Designing a nanobody against ModE

The target is the DNA-binding transcriptional regulator ModE from Bacillota, possibly a single domain of it: MDHLRYHLTVRLYRQDKSFGPGPMRLLRGVEEGGSLHQAAEAMGMSYSKAWTLLRKLEKEWGFTLLDRQPGGPKGGGSVLTPEGRDLLERYEAMCAQVEQAAQKAFAQYFQ

The starting nanobody, numbered sequentially along the chain, is: QVQLVESGGGLVQTGGSLRLSCAASGRTFSRYSMGWFRQAPGKEREFVSSIFYIGGITFYANSVKGRFTISRDNAKNTVYLQMNSLKAEDTAVYYCAAVAGVGFNPYDPDEYQYWGQGTQVTVSS

Predicted starting complex, target first:
Amino acid sequence: MDHLRYHLTVRLYRQDKSFGPGPMRLLRGVEEGGSLHQAAEAMGMSYSKAWTLLRKLEKEWGFTLLDRQPGGPKGGGSVLTPEGRDLLERYEAMCAQVEQAAQKAFAQYFQ
Amino acid sequence: QVQLVESGGGLVQTGGSLRLSCAASGRTFSRYSMGWFRQAPGKEREFVSSIFYIGGITFYANSVKGRFTISRDNAKNTVYLQMNSLKAEDTAVYYCAAVAGVGFNPYDPDEYQYWGQGTQVTVSS
């Protein structure tokens, strides 16, 4: 088993659209830079695709993930809502806990 | 938005040690997972080590396990790579990389959003 390794992705579903690495990075990017446009650009994703993704998630989860700030011409300024920040933090904590368990299991069974 | 500056490279004998540092500028270093990659002349950039920003989770390439240790100090906005028992094959330019969040593929350089300029490590016999 030379060079054996694994990779995990966690995706949460209420309905059809997953909350996973993409939405997580968009939200962290908005938190850092205050702009969905900028966050999407950093990921190589179009603004319209990023907007559509987050709107679908907001509908399926039943709360907003971003609030507007006044005034940017490229989609305006944005901040995370309290609900969006809570979801993001819980998701990331779950990812870390799952990774810890997976590393232990991988060592036990595939060493 | 985020700038990464590596330091601590240099010339060392086989069996020796070096400690690389990567200083990050930016608002939210504490929310960034960090990685180290290396590239020898004529070869592709390869994964060395990574650390998630949360949970104490670390990753290592098989070729460096037991010899290299990644760590982070959020108060100093810095990630470290302690390299012990160095071998000629460790000779490369070492790059620091960063990505917001967790749950990404740490081995894939395309997952990382920000990169440093690199620091040369040369291991001579």

All structures and binding effects here are inferred by computation rather than observed.

The first trial changes the binder's tyrosine 32 to glycine and phenylalanine 52 to aspartate. Tyr32, in CDR1, hydrogen-bonds to target Glu32, and Phe52, in CDR2, rests against target Glu99. The pair likely makes a far looser binder than the starting design, which remains the current lead. No reliable pose emerges. Plausibly glycine gives up a useful contact while aspartate brings negative charge up to a glutamate.

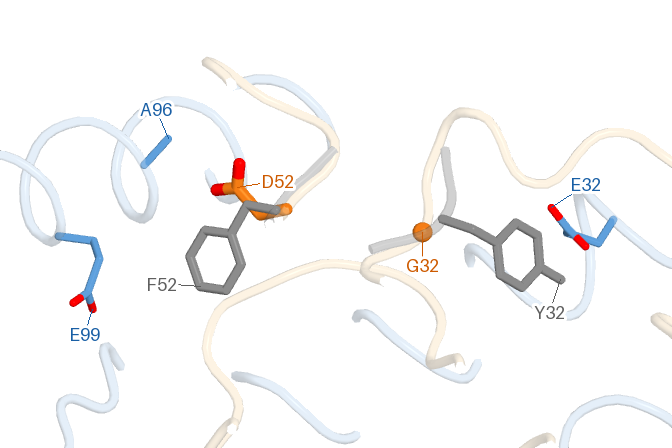
Tyrosine 32 to glycine and phenylalanine 52 to aspartate near target Glu32 and Glu99, with old side chains gray, new ones orange and target residues blue. These views use one predicted model apiece and draw its polar contacts as dashes; only those that persist from model to model count as bonds in the text.

Next come isoleucine 57 to serine and glutamate 111 to phenylalanine. Ile57, in CDR2, lies against target Glu99 and Gln100, and Glu111, in CDR3, forms a salt bridge with target Arg25. Incorporating both is predicted to leave affinity about the same, so neither is kept. The pose shifts, Ser57 hydrogen-bonds to target Gln103, and Phe111 only grazes target His7 and Arg25. New contacts may simply offset lost ones.

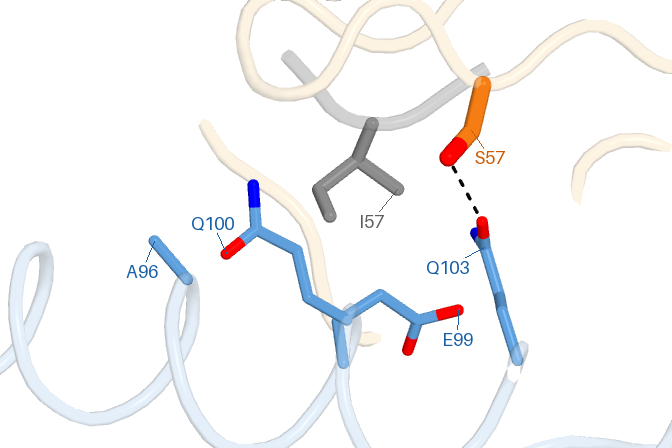
Isoleucine 57 to serine, with target Glu99, Gln100 and Gln103.

Consider alanine 100 to tyrosine with proline 106 to tyrosine, both in CDR3. Ala100 sits against target Arg28, and Pro106 brushes target His7. Together they improve predicted binding, and this becomes the current lead. Tyr100 packs against target Met24, Arg28 and Glu92, hydrogen-bonds to the latter two, and makes a backbone hydrogen bond to Arg25. Tyr106 leans on target Arg5. Both rings probably cover surface the smaller residues could not reach, though their contributions cannot be separated.

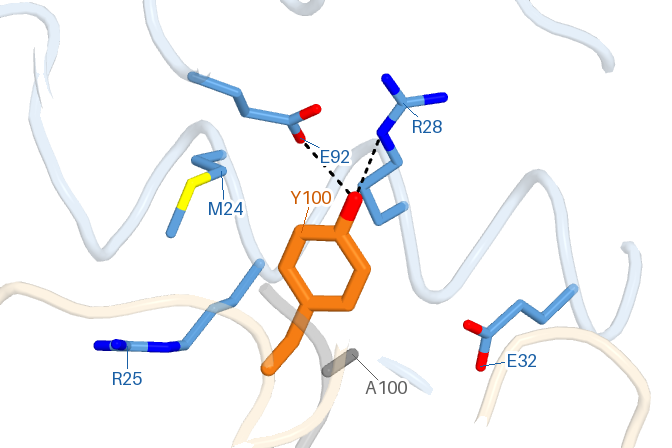
Alanine 100 to tyrosine, with target Met24, Arg25, Arg28 and Glu92.

On that background, CDR3 takes glycine 103 to leucine and aspartate 108 to glutamate. Gly103 skims target Leu8, Thr9, Pro21, Arg25 and Glu99, while Asp108 has no lasting contact. This variant probably binds far worse and is dropped. The nanobody docks differently, with Glu108 salt-bridged to target Arg5 and Leu103 lacking a steady partner. The new bridge apparently fails to repay the rearrangement, which either edit could cause.

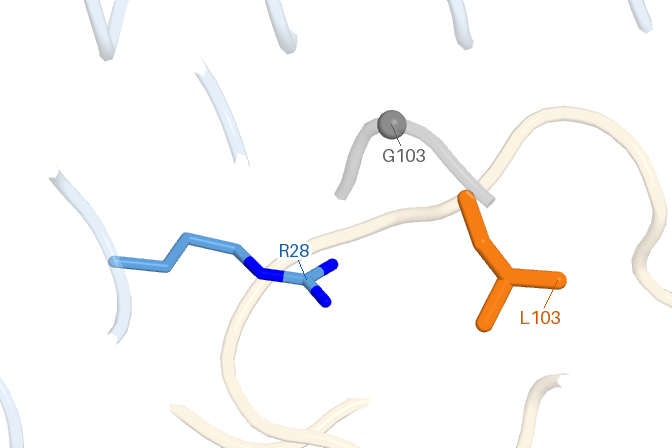
Glycine 103 to leucine near target Arg28, with the old binder superposed on the new pose.

Another trial pairs glycine 103 to histidine with phenylalanine 104 to glutamine. Both old residues touch the target lightly, Phe104 at its His7, Leu8 and Arg25. Where these edits are made, modelled affinity slips, and the current lead stands. In an altered pose, His103 grazes target Arg28, while Gln104 hydrogen-bonds to target Tyr91 and meets Cys95. This stretch of CDR3 seems to influence how the whole nanobody sits.

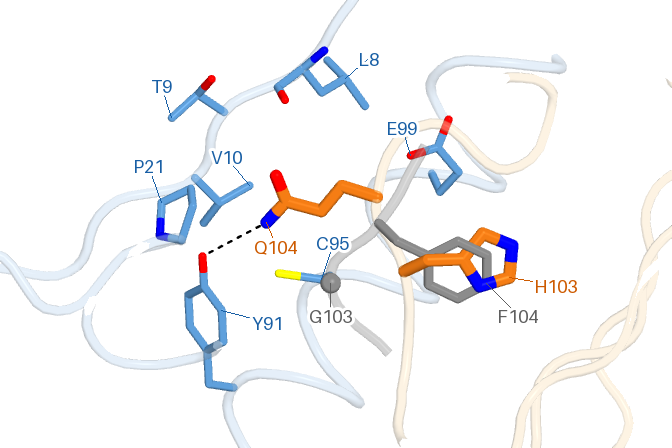
Glycine 103 to histidine and phenylalanine 104 to glutamine near target Tyr91 and Cys95, with the old binder superposed on the new pose.

Now phenylalanine 52 to serine accompanies glycine 103 to leucine. Phe52 lies on target Glu99, which Gly103 also brushes. The combination likely makes a tighter binder and becomes the current lead. Target Glu99 now takes hydrogen bonds from Ser52 and the Leu103 backbone. Binder Phe104 also settles against target Leu8 and Val10, forming a main-chain hydrogen bond with Leu8. Since Leu103 fared badly alongside Glu108, its value appears to depend on context; perhaps the small serine leaves room for the loop to seat.

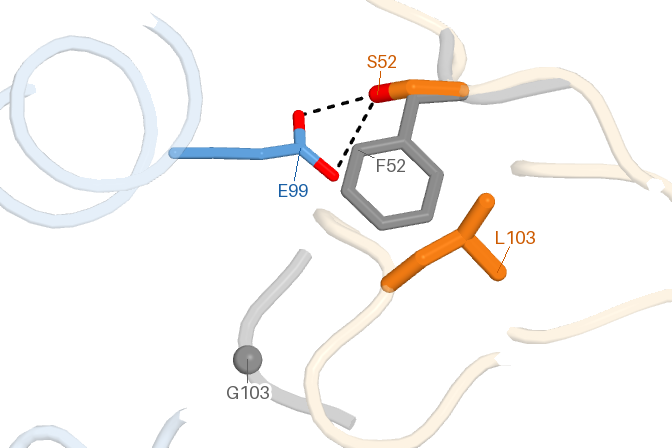
Phenylalanine 52 to serine and glycine 103 to leucine at target Glu99, with the old binder superposed on the new pose.

The next edits are serine 52 to methionine and valine 102 to lysine. Ser52 bonds to target Glu99, and Val102, in CDR3, nestles against target Cys95 and Glu99. Incorporating them is expected to reduce affinity sharply, so they are discarded. Met52 meets target Ala96, Lys102 lies along target Glu92, Cys95 and Ala96, and the pose shifts, costing binder Ile54 and Ile57 some packing. The likely problem is a weakened CDR2 hold on this helix.

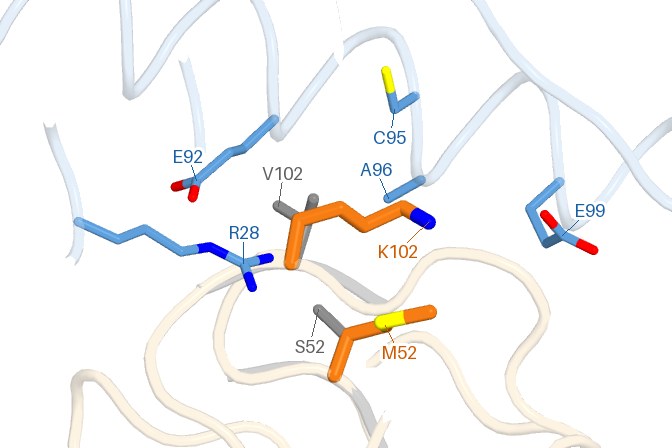
Serine 52 to methionine and valine 102 to lysine near target Glu92, Cys95, Ala96 and Glu99, with the old binder superposed on the new pose.

Take threonine 28 to aspartate, in CDR1, with tyrosine 114 to isoleucine, in CDR3. Thr28 hydrogen-bonds to target Glu32, which Tyr114 just reaches. The pair worsens computed binding and is not kept. Ile114 has no stable contact, and Asp28 sits close to target Glu32, probably trading a hydrogen bond for repulsion.

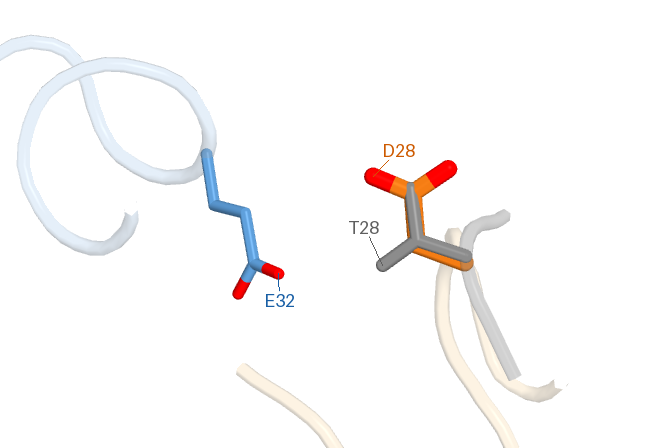
Threonine 28 to aspartate beside target Glu32.

Tyrosine 53 to phenylalanine comes with asparagine 105 to leucine. Tyr53, in CDR2, lightly touches target Glu92 and Ala96, and Asn105, in CDR3, rests on target His7. The variant probably binds far worse, leaving the current lead in place. It cannot be placed with confidence, so contacts offer no explanation, although both edits remove polar groups.

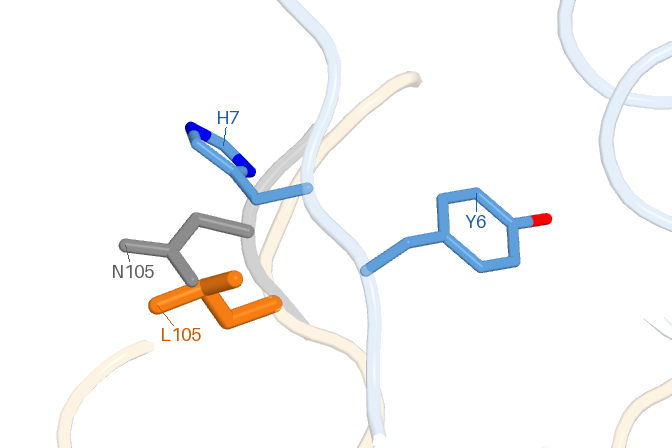
Asparagine 105 to leucine, with target Tyr6 and His7.

Then come phenylalanine 104 to tyrosine and tyrosine 107 to glutamate. Phe104 is surrounded by target Leu8, Val10, Pro21, Arg25 and Cys95, and Tyr107 lies against target Arg5. Where both edits are made, predicted affinity falls steeply, and neither is retained. There is no convincing pose. A hydroxyl may suit that largely nonpolar pocket poorly, but losing the ring at 107 could also matter.

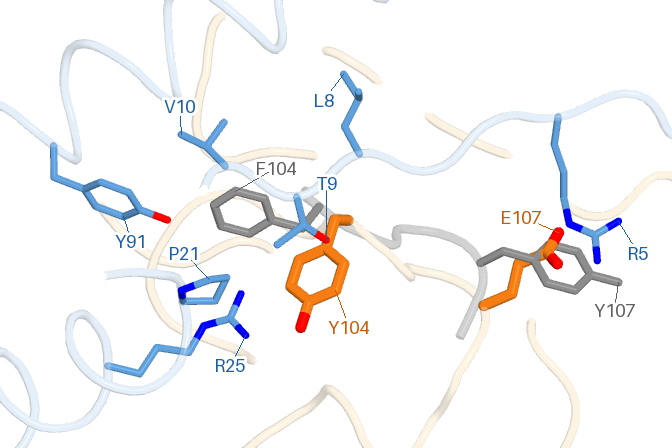
Phenylalanine 104 to tyrosine and tyrosine 107 to glutamate, with target Arg5, Leu8, Val10 and Pro21.

The following trial combines phenylalanine 59 to isoleucine with phenylalanine 104 to glutamine. Phe59, in CDR2, contacts target Tyr6 and Gln103, while Phe104 occupies its pocket. These edits likely make a much looser binder, and the current lead stays. Ile59 loses steady contact. Gln104 keeps the main-chain bond to target Leu8, touches Pro21 and hydrogen-bonds to Thr9, but that apparently cannot replace the packing of two aromatic rings.

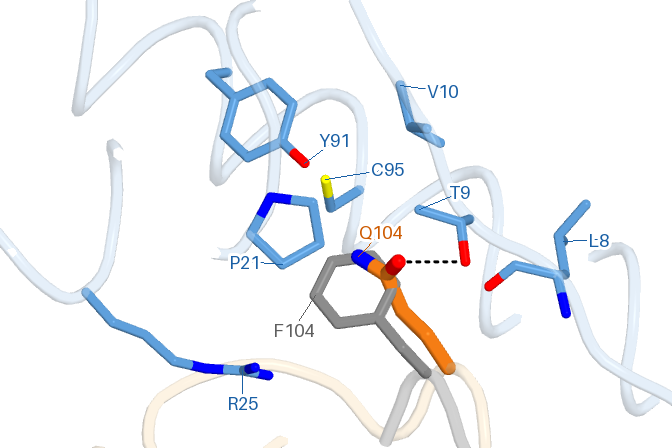
Phenylalanine 104 to glutamine, with target Leu8, Thr9 and Pro21.

Isoleucine 54 to leucine is tried with tyrosine 106 to arginine. Ile54, in CDR2, covers target Ala96 and Gln100, and Tyr106 covers target Arg5 and Tyr6. Incorporating the pair is predicted to reduce affinity greatly, so it is set aside. Leu54 holds only Ala96, Arg106 scarcely reaches Tyr6, and binder Ser52 and Tyr100 lose their bonds to target Glu99 and Glu92, respectively. Positive charge near target Arg5, or the altered branching at 54, may unsettle the wider interface.

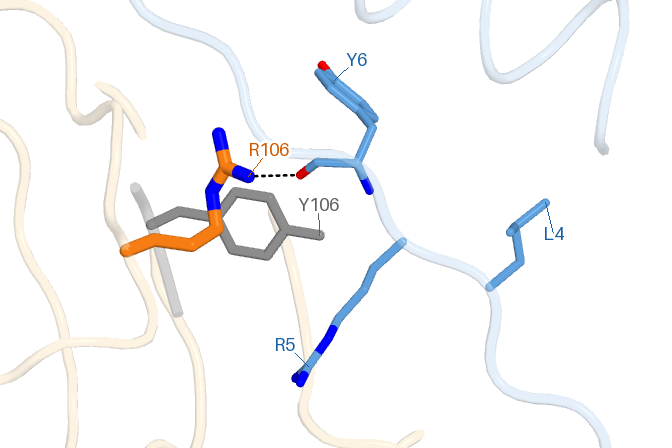
Tyrosine 106 to arginine, with target Leu4, Arg5 and Tyr6.

Consider phenylalanine 104 to tryptophan and tyrosine 107 to tryptophan, replacing the rings in the pocket and on target Arg5. They worsen modelled binding markedly and are not adopted. Trp107 still meets Arg5. Trp104 reaches target Thr9 and Val98 but gives up Pro21, Arg25 and the main-chain bond to Leu8, and binder Leu103 loses its bond to target Glu99. The larger ring at 104 may push the loop out of register.

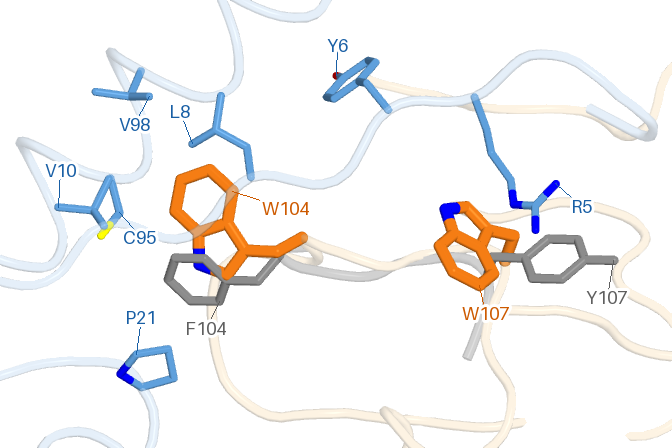
Phenylalanine 104 and tyrosine 107 to tryptophan, with target Arg5, Leu8, Val10 and Val98.

Next, isoleucine 54 to serine joins phenylalanine 104 to tyrosine, at the contact with target Ala96 and Gln100 and at the pocket. This variant probably binds far worse and is dropped. No dependable pose is found. A second poor result with Tyr104 casts suspicion on its hydroxyl, though Ser54 also removes nonpolar surface.

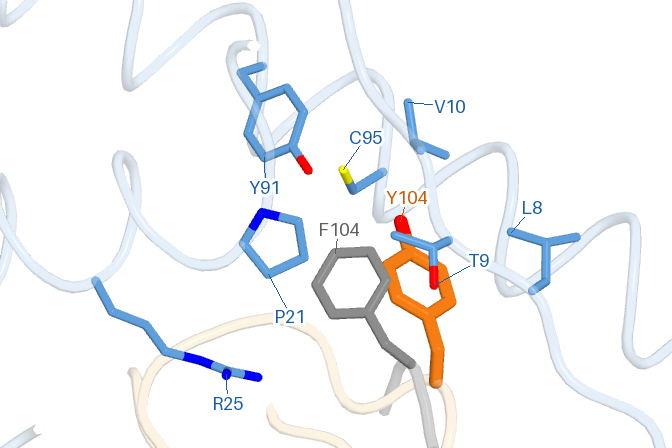
Phenylalanine 104 to tyrosine, with target Leu8, Val10, Pro21 and Cys95.

Tyrosine 32 to histidine is paired with phenylalanine 59 to aspartate. Tyr32 bonds to target Glu32, and Phe59 rests on target Tyr6 and Gln103. Where these edits are made, computed affinity slips, and the current lead holds. Neither new residue keeps a steady contact, and binder Tyr106 loses its packing against target Arg5. The shorter side chains probably fall short of their partners.

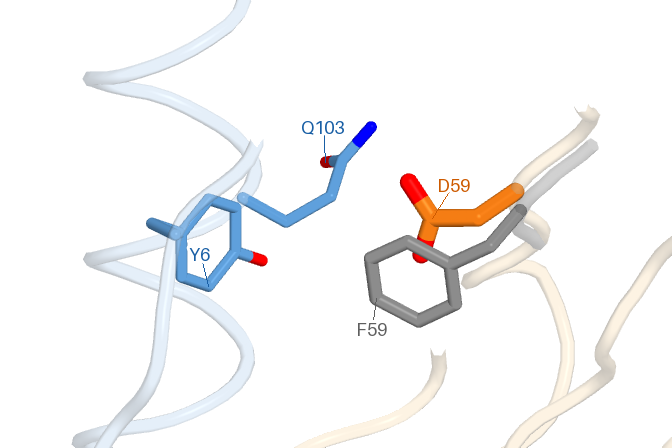
Phenylalanine 59 to aspartate, with target Tyr6 and Gln103.

Isoleucine 57 to glutamine comes with tyrosine 100 to aspartate. Ile57 lies across target Glu99, Gln100 and Gln103, and Tyr100 spans target Met24, Arg28 and Glu92. The edits likely make a far looser binder and are not kept. The pose is left undetermined. Aspartate might seem a partner for Arg28, but it probably lacks the reach and may be repelled by Glu92; Gln57 could contribute too.

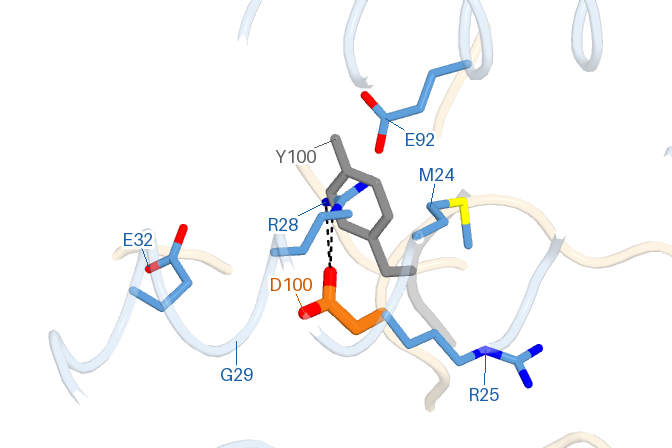
Tyrosine 100 to aspartate, with target Met24, Arg28 and Glu92.

The best design overall carries Ser52, Tyr100, Leu103 and Tyr106, has a confidently modelled interface, and is predicted to bind far better than the start: QVQLVESGGGLVQTGGSLRLSCAASGRTFSRYSMGWFRQAPGKEREFVSSISYIGGITFYANSVKGRFTISRDNAKNTVYLQMNSLKAEDTAVYYCAAVYGVLFNYYDPDEYQYWGQGTQVTVSS

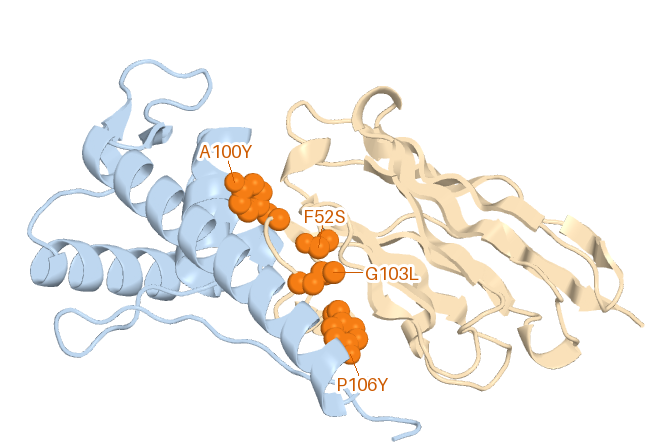
The final complex, with target pale blue, binder pale orange and side chains that differ from the start as orange spheres.

The predictions favor a binder whose CDR3 links the target's N-terminal loop to its helices, with the caveat that every edit was tested in a pair. They favor tyrosine at 100, to pack and hydrogen-bond at target Arg28 and Glu92, and phenylalanine at 104, in the pocket beside target Leu8 and Val10. A small hydrogen-bonding serine at 52, together with leucine at 103, suits target Glu99. Aromatic rings at 59, 106 and 107 cover target Arg5 and Tyr6, while the binder's branched Ile54, Ile57 and Val102 lie along the helix from target Cys95 to Gln103. Hydrogen-bond donors at 28 and 32 suit target Glu32. The predictions disfavor acidic residues facing the target's glutamates, long basic ones at 102 or 106, a larger or more polar residue at 104, and changes that break the CDR3 backbone's bonds to target Leu8 and Glu99.